Nanobody side chains at the surface of a Holliday junction resolvase

A binder at this site must cover exposed hydrophobic side chains on strands and a helix while also accommodating the polar backbone of the loops beside them. Burying nonpolar surface is generally favorable, but a polar group that loses its water needs a new hydrogen-bonding partner. The target is a Holliday junction resolvase from Nitrososphaerota, and the sequence may be one domain of it. All structures and effects on binding described here are computed predictions rather than measurements.

Target sequence: MSYAKGRRFEWRVKDLLEARGWIVVRAARSKPVDLVAMKGGRILLIECKYDSSISKDRRRLLLELAEGAGAKPVLAKKRRYERGVKLIDLRDGGELSLEEL

Starting nanobody (VHH) sequence: ELQLVESGGGLVQAGGSLTVSCAASGFTSGFNIMHWSRQAPGKERELVATILSNGAILYADTVKGRFTISRDNAKNTLYLQMNSLKPEDTAMYYCARVNLTFGSRTYWGQGTQVTVSG

A model of the two together, with the target as the first chain:
């Protein structure tokens, strides 16, 4: 049940970014990265969390991979009881808007 | 054991062309990002061209239309064809691979120098 909701959340994040002109690839069976998004010389490495949190080890690994790829490390999260998606820049913990990516 | 080795750098006149290569050894298949990045003296390293394992390609605006990234899977070699070179393209060019599967890591080559005179 929650696994299926997590997968639907990944597709929703992909749809939101594609609607804004991003080319988005789902990294099937890949960890810790769920999506790779590309637009205008920018790359995002995205971990999606539905009603859960990212571990410190997973966060550290995503930061390292993003630095290696010249990408921004992004956490996309949503809680079960909330509307909308939060996007967090994992380098400084700051919240991002879809327009500011 | 896992290695990226760049080659093909050198001195070239402005307006000329040059291809740099990156031989990869020891890597297995899997979802990954490979890229060329460059660093000129006193400047930050900047991304030049990227290719995902599914074939998606992205170029920095400063090189779009002049540079072409490609790969030969049979030879495990990544290429960067650079045309219409300008003095501002002078830099150390690095190949990198970011594995996004089990045992995820970033690998860097030692770099190859490209110098554009004139």
């Amino acid at each position: 049940m929650s696994y299926a909701k997590g997968r639907r959340f990944e597709w929703r994040v992909k749809d939101l970014l594609e609607a804004r002109g991003w080319i988005v690839v789902r990294a099937a069976r890949s960890k810790p990265v769920d999506l790779v998004a590309m637009k205008g010389g920018r790359i995002l490495l995205i971990e999606c969390k539905y009603d859960s949190s990212i571990s410190k080890d997973r966060r550290r690994l995503l930061l390292e991979l993003a630095e290696g790829a010249g990408a921004k490390p992004v956490l996309a999260k949503k809680r079960r009881y909330e509307r909308g998606v939060k996007l967090i820049d994992l380098r400084d913990g700051g919240e991002l808007s879809l327009e500011e990516l | 054991e896992l290695q990226l080795v760049e080659s093909g750098g050198g001195l070239v006149q402005a307006g000329g062309s040059l291809t740099v290569s990156c031989a990869a050894s020891g890597f297995t298949s899997g979802f990954n990002i490979m890229h060329w990045s460059r660093q000129a003296p006193g400047k930050e390293r900047e991304l030049v061209a990227t290719i995902l394992s599914n074939g998606a390609i992205l170029y920095a605006d400063t090189v779009k239309g002049r540079f072409t990234i490609s790969r030969d899977n049979a030879k495990n070699t990544l290429y960067l064809q650079m045309n219409s070179l300008k003095p501002e393209d002078t830099a150390m060019y690095y190949c990198a691979r970011v594995n996004l599967t089990f045992g995820s890591r970033t690998y860097w080559g030692q770099g190859t120098q490209v110098t554009v005179s004139g």

Residues are numbered sequentially along each chain, not by an antibody scheme. In the starting model, binder Phe31 of CDR1 and Thr50, Leu52 and Asn54 of CDR2 cover a strand surface made of target Val25, Val36, Met38 and Ile43. Binder Leu58 lies where this surface meets the loop containing target Gly41. Binder His35 of CDR1 and Val98, Ser104 and Thr106 of CDR3 face the helix carrying target Leu65, Gly68 and Ala69. Each variant makes one substitution in the running best, initially the starting nanobody, and is compared with it.

1. T101G, in CDR3, is predicted to improve binding. Binder Thr101 only grazes target Ser30 and Lys31, and glycine is likewise at the margin of these residues and Pro32. The backbone of binder Leu100 loses a hydrogen bond to target Ser30, so the contacts do not explain the gain, although glycine may let the loop bend more easily. This variant becomes the running best.

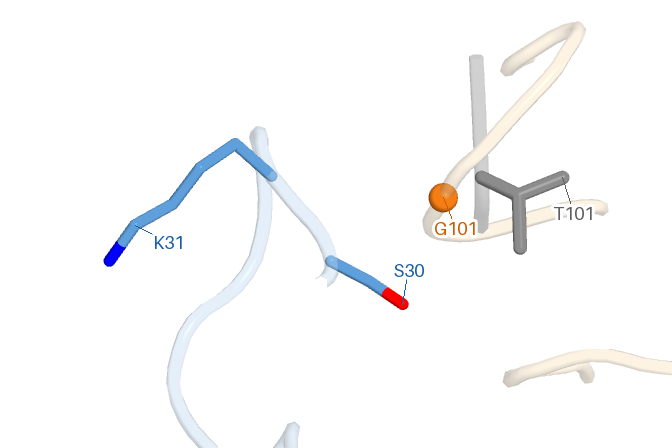
T101G near target Ser30 and Lys31, with the old side chain in gray, the new residue in orange and target residues in blue. Only one of the repeated predictions is pictured each time, with dashes for its possible hydrogen bonds; the text goes by what most predictions agree on, which may be fewer bonds.

2. With L58N, in CDR2, computed binding goes up sharply. Leucine rests against target Met38 and Gly41, but its side chain cannot form hydrogen bonds. Asparagine keeps the Met38 contact and bonds to the Gly41 backbone, which plausibly suits this polar loop better. Binder Ile33 and Leu47 also come into contact with target Val36 and Ile43, respectively. The substitution is carried forward.

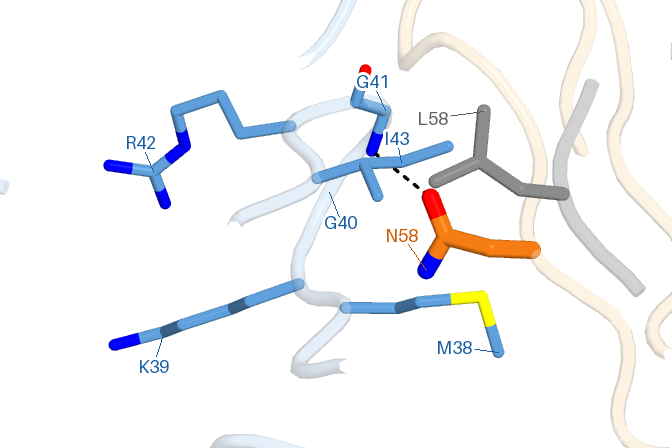
L58N beside the target segment from Met38 to Ile43.

3. T50Q, also in CDR2, makes predicted binding much weaker. Both side chains touch target Ile43, and binder Asn58 gains a hydrogen bond to the backbone of target Arg42. However, binder Ile33, Leu47 and Val98 lose their respective contacts with target Val36, Ile43 and Gly68. The longer glutamine probably disturbs the fit of its neighbors. Thr50 stays.

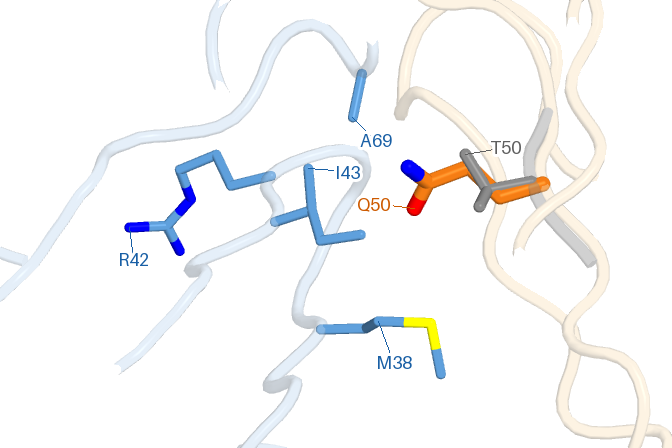
T50Q with target Met38, Arg42, Ile43 and Ala69.

4. I57T leaves computed binding about the same. This CDR2 isoleucine only brushes target Ile23 and Met38, and threonine still brushes Met38. A side chain so little engaged presumably has little hydrophobic contact to lose. The running best retains Ile57.

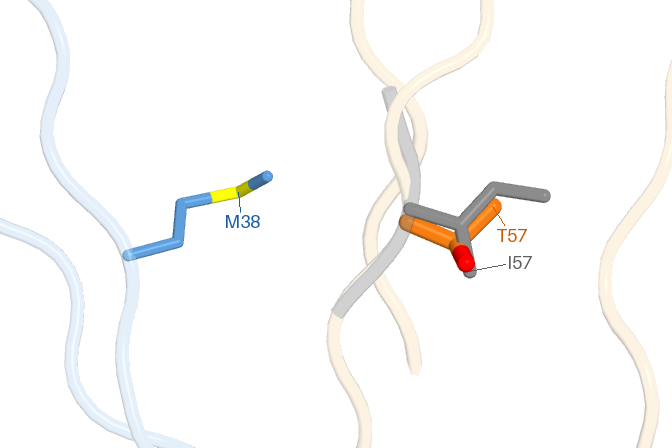
I57T near target Met38.

5. N99A, in CDR3, has no appreciable effect on predicted binding. Asparagine and alanine alike scarcely reach target Leu65, which suggests that the amide does little at the interface. Elsewhere, binder Ile33 gains contact with target Ala69 while binder Phe31 parts from target Val36. The substitution is not adopted.

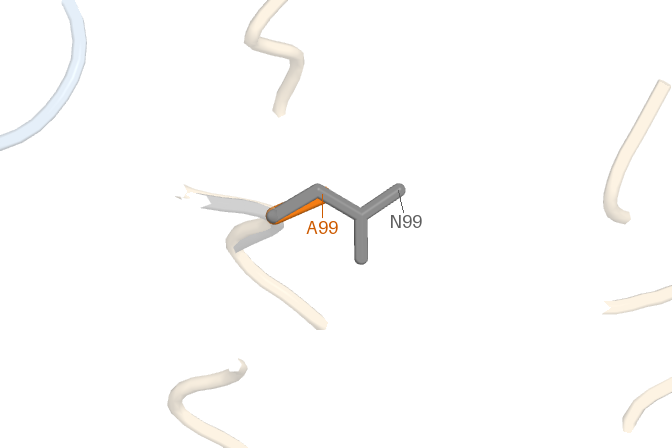
N99A, with no target residue close enough to be drawn.

6. After L100V, in CDR3, computed binding is essentially unchanged. In the running best, binder Leu100 touches target Leu65 and again shows its backbone hydrogen bond to target Ser30. Valine instead lies against target Ser30 and Val33, apparently exchanging one set of contacts for another of similar worth. Leu100 remains.

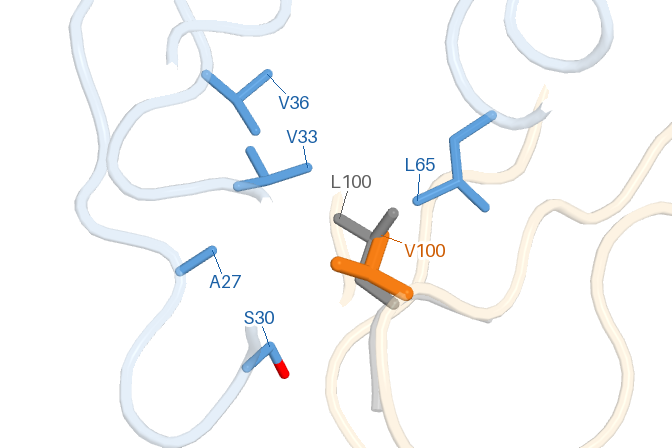
L100V among target Ala27, Ser30, Val33, Val36 and Leu65.

7. N58S holds predicted binding about level. Serine reproduces both asparagine interactions, touching target Met38 and hydrogen bonding to the backbone of target Gly41. The useful feature therefore seems to be a polar group on a short side chain, whether hydroxyl or amide. The running best keeps Asn58.

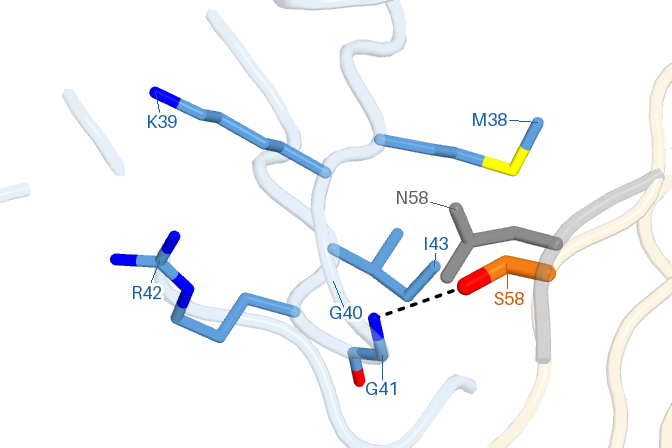
N58S with target Met38, Gly41 and their neighbors.

8. F31Y, in CDR1, is predicted to impair binding. Phenylalanine covers target Val25, Ala27 and Val36, whereas tyrosine loses the Val36 contact. These nonpolar side chains offer no partner for the added hydroxyl, which may force the ring into a poorer position. Phe31 is retained.

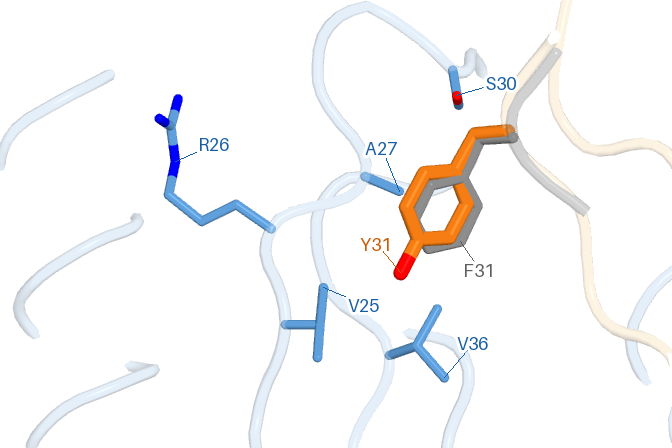
F31Y beside target Val25, Arg26, Ala27, Ser30 and Val36.

9. With T50L, computed binding goes down steeply. The nanobody adopts a different pose, in which leucine meets target Ile23, Val25 and Met38 in place of threonine's partner, Ile43. Since polar glutamine and nonpolar leucine both fare badly here, size or shape is a likelier cause than polarity. The variant is set aside.

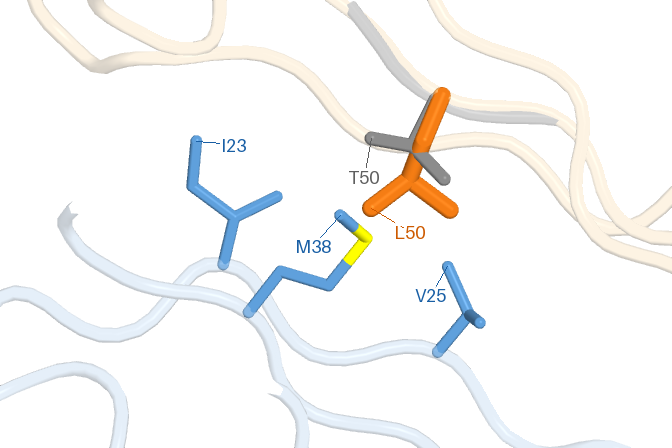
T50L with target Ile23, Val25 and Met38, the old binder laid onto the new pose.

10. Predicted binding is far weaker with N58Y. Tyrosine touches target Met38 and Gly41 but, like the original leucine, makes no hydrogen bond to the Gly41 backbone. Binder Ile33, Leu47 and Leu52 also lose contacts on the target strands. The ring probably takes up too much room and holds its hydroxyl too far out to do what serine's does. Tyrosine is not carried forward.

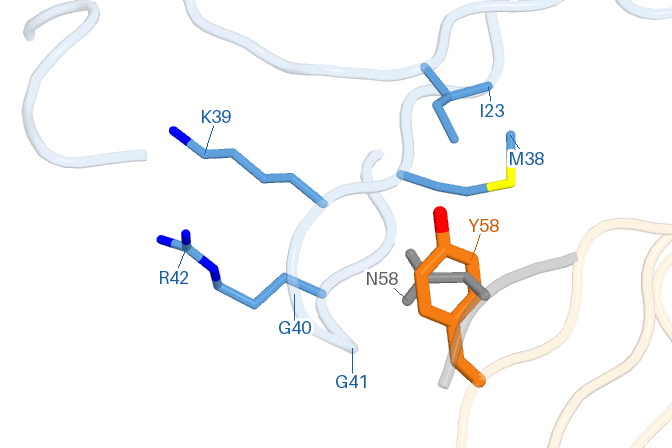
N58Y near target Ile23 and the segment from Met38 to Arg42.

11. L52K, in CDR2, is predicted to impair binding severely. Binder Leu52 sits on the hydrophobic cluster of target Val25, Val36 and Met38. The lysine variant cannot be placed reliably on the target, so its contacts are unknown, but burying a charge among these side chains would be expected to cost a great deal. Leu52 stays.

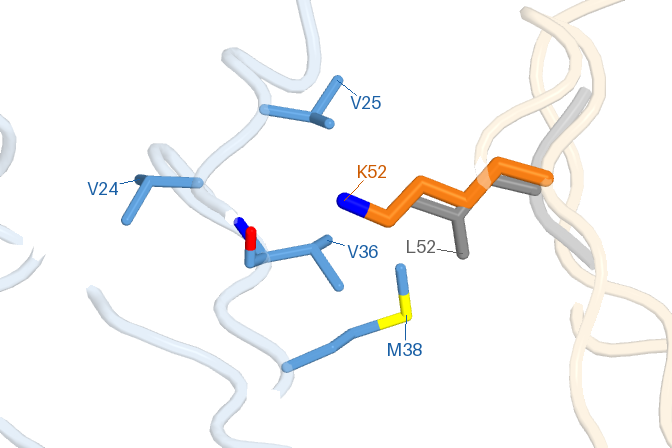
L52K laid onto the earlier design's pose, with target Val24, Val25, Val36 and Met38.

12. N58D makes predicted binding stronger. Aspartate preserves the contact with target Met38 and the bond to the Gly41 backbone, and it adds contact with target Lys39 and a bond to the Gly40 backbone. Binder Thr50 now reaches target Met38 as well. A short carboxylate is well suited to accepting hydrogen bonds from backbone NH groups in a loop, and the nearby lysine may favor its charge. This variant becomes the running best.

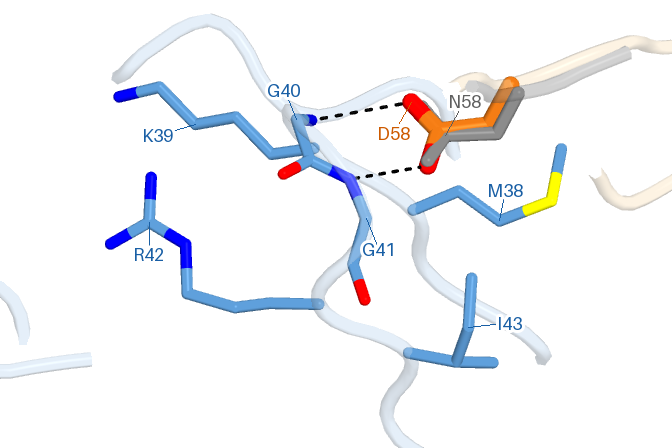
N58D with target Met38, Lys39, Gly40 and Gly41.

13. Computed binding goes down with V98L, in CDR3. Valine spans target Leu65, Gly68 and Ala69, whereas leucine touches only Leu65. Binder His35 also loses its hydrogen bond to the backbone of target Gly68 and its contact with Ala69. The longer side chain may hold the nanobody away from the end of the helix. Val98 is kept.

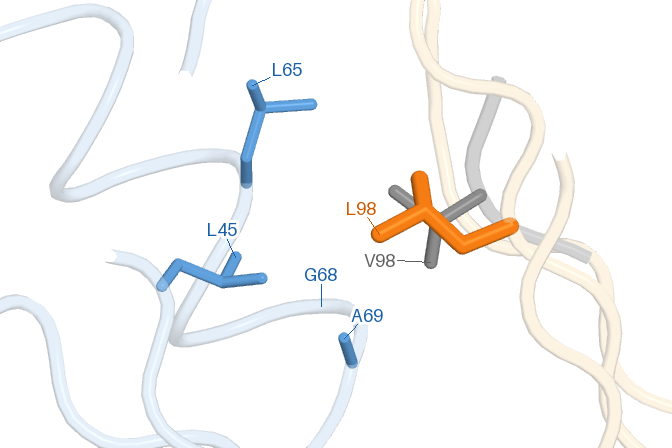
V98L facing target Leu45, Leu65, Gly68 and Ala69.

14. D58E greatly weakens predicted binding. Glutamate still touches target Met38 and Lys39 and bonds to the Gly40 backbone, but the bond to Gly41 disappears, and binder Asp61 no longer rests against target Gly40. Because the charge is unchanged, the likely problem is the extra methylene, which shifts the carboxylate relative to the loop. Asp58 remains.

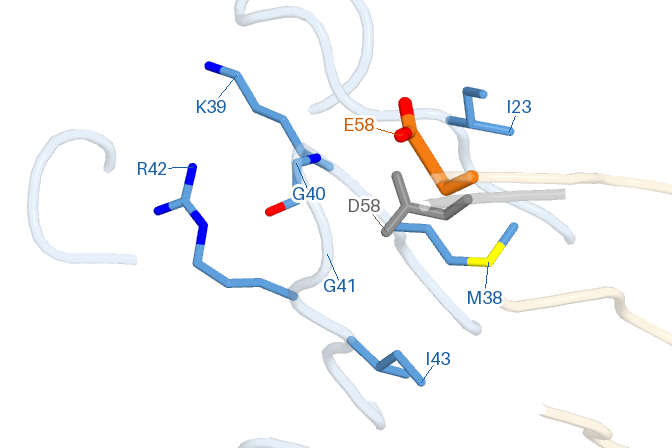
D58E near target Ile23 and the segment from Met38 to Ile43.

15. L52Y brings a large drop in computed binding. No dependable pose emerges, so nothing shows what replaces leucine's contacts with target Val25, Val36 and Met38. Taken with the lysine result, this suggests that lacking a charge is not enough, and that the cluster prefers an aliphatic side chain of moderate size. The running best is unchanged.

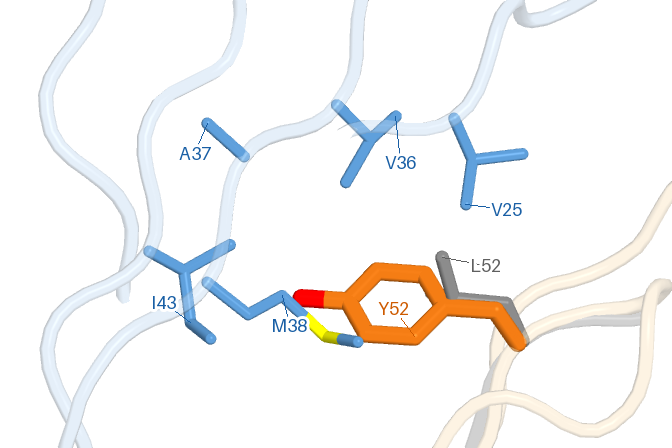
L52Y laid onto the earlier design's pose, with target Val25, Val36, Ala37, Met38 and Ile43.

16. With T106S, in CDR3, predicted binding is weaker. Either residue touches target Gly68, but the hydrogen bond to that glycine's backbone passes from binder His35 to binder Trp108, and binder Val98 loses target Leu65. Threonine's methyl group may thus help indirectly, by steadying the arrangement against the helix. Thr106 is retained.

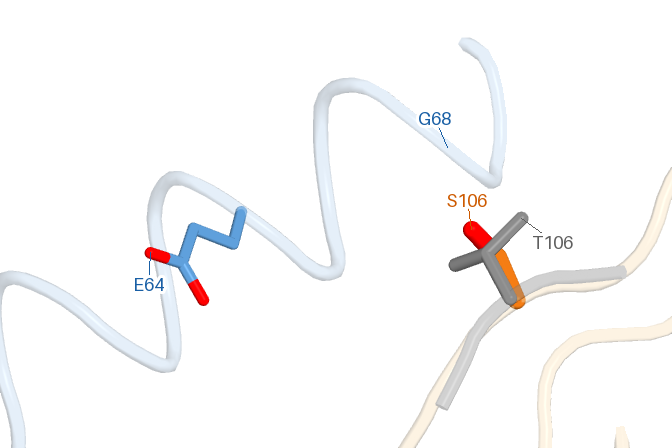
T106S beside target Glu64 and Gly68.

17. H35Y, in CDR1, is predicted to impair binding. Tyrosine keeps both histidine interactions, bonding to the backbone of target Gly68 and touching Ala69. The losses lie elsewhere, as binder Val98 parts from target Leu65 and Gly68 and binder Asp61 stops packing against target Gly40. The larger ring seems to fit at the expense of other residues. His35 stays.

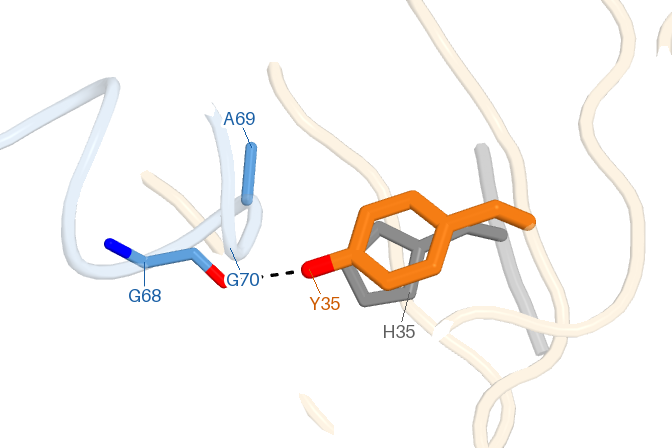
H35Y with target Gly68, Ala69 and Gly70.

18. V98T lowers computed binding. Of valine's contacts with target Leu65, Gly68 and Ala69, threonine keeps only the last, and binder His35 loses its bond to the Gly68 backbone. Threonine has nearly the shape of valine, with a hydroxyl in place of a methyl, so the position appears to need nonpolar character as well as compactness. The substitution is not adopted.

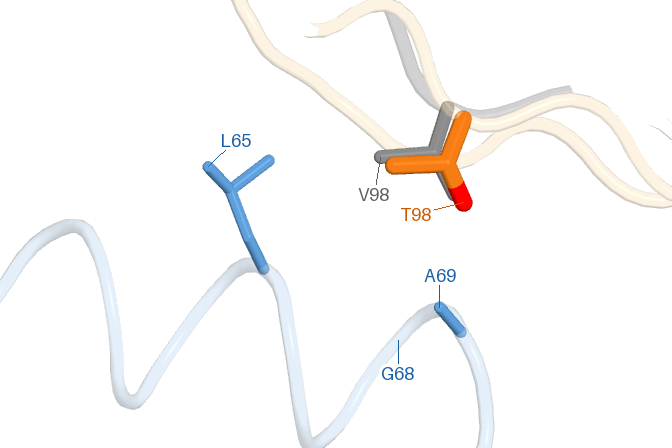
V98T facing target Leu65, Gly68 and Ala69.

The best design overall is variant 12, which differs from the start by T101G and L58D, the latter by way of asparagine. Its predicted binding is far stronger than that of the starting nanobody, and its interface is modelled with confidence.

Final sequence: ELQLVESGGGLVQAGGSLTVSCAASGFTSGFNIMHWSRQAPGKERELVATILSNGAIDYADTVKGRFTISRDNAKNTLYLQMNSLKPEDTAMYYCARVNLGFGSRTYWGQGTQVTVSG

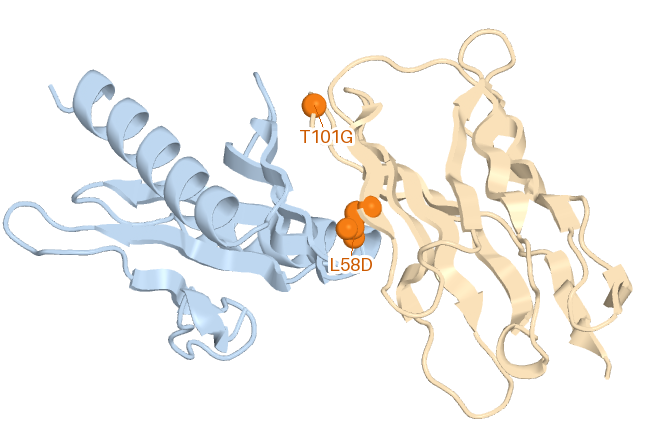
The whole final complex, with the target in pale blue, the binder in pale orange and the side chains that differ from the start as orange spheres.

Against this target, the predictions favor closely fitted hydrophobic contacts bordered by hydrogen bonds to the target backbone. On the strands, they favor a hydroxyl-free aromatic ring at binder position 31, leucine at 52 and a compact residue such as threonine at 50, which together cover target Val25, Val36, Met38 and Ile43. At the adjoining loop, they favor a short polar side chain at binder position 58. Aspartate, which bonds to both target Gly40 and Gly41, is the best of those tried, and backbone-to-backbone bonds from binder Tyr59 and Asp61 engage the same loop.

At the helix, the predictions favor small, nonpolar Val98 on the binder, supported by Thr106 and by the bond from His35 to the backbone of target Gly68. Glycine is preferred to threonine at binder position 101, while positions 57, 99 and 100 each tolerate the one substitution tried. The largest predicted penalties come from larger side chains at 50, lysine or tyrosine at 52, and long or bulky residues at 58. Tyrosine at 31 or 35, leucine or threonine at 98, and serine at 106 are predicted to cost less, but are also best avoided.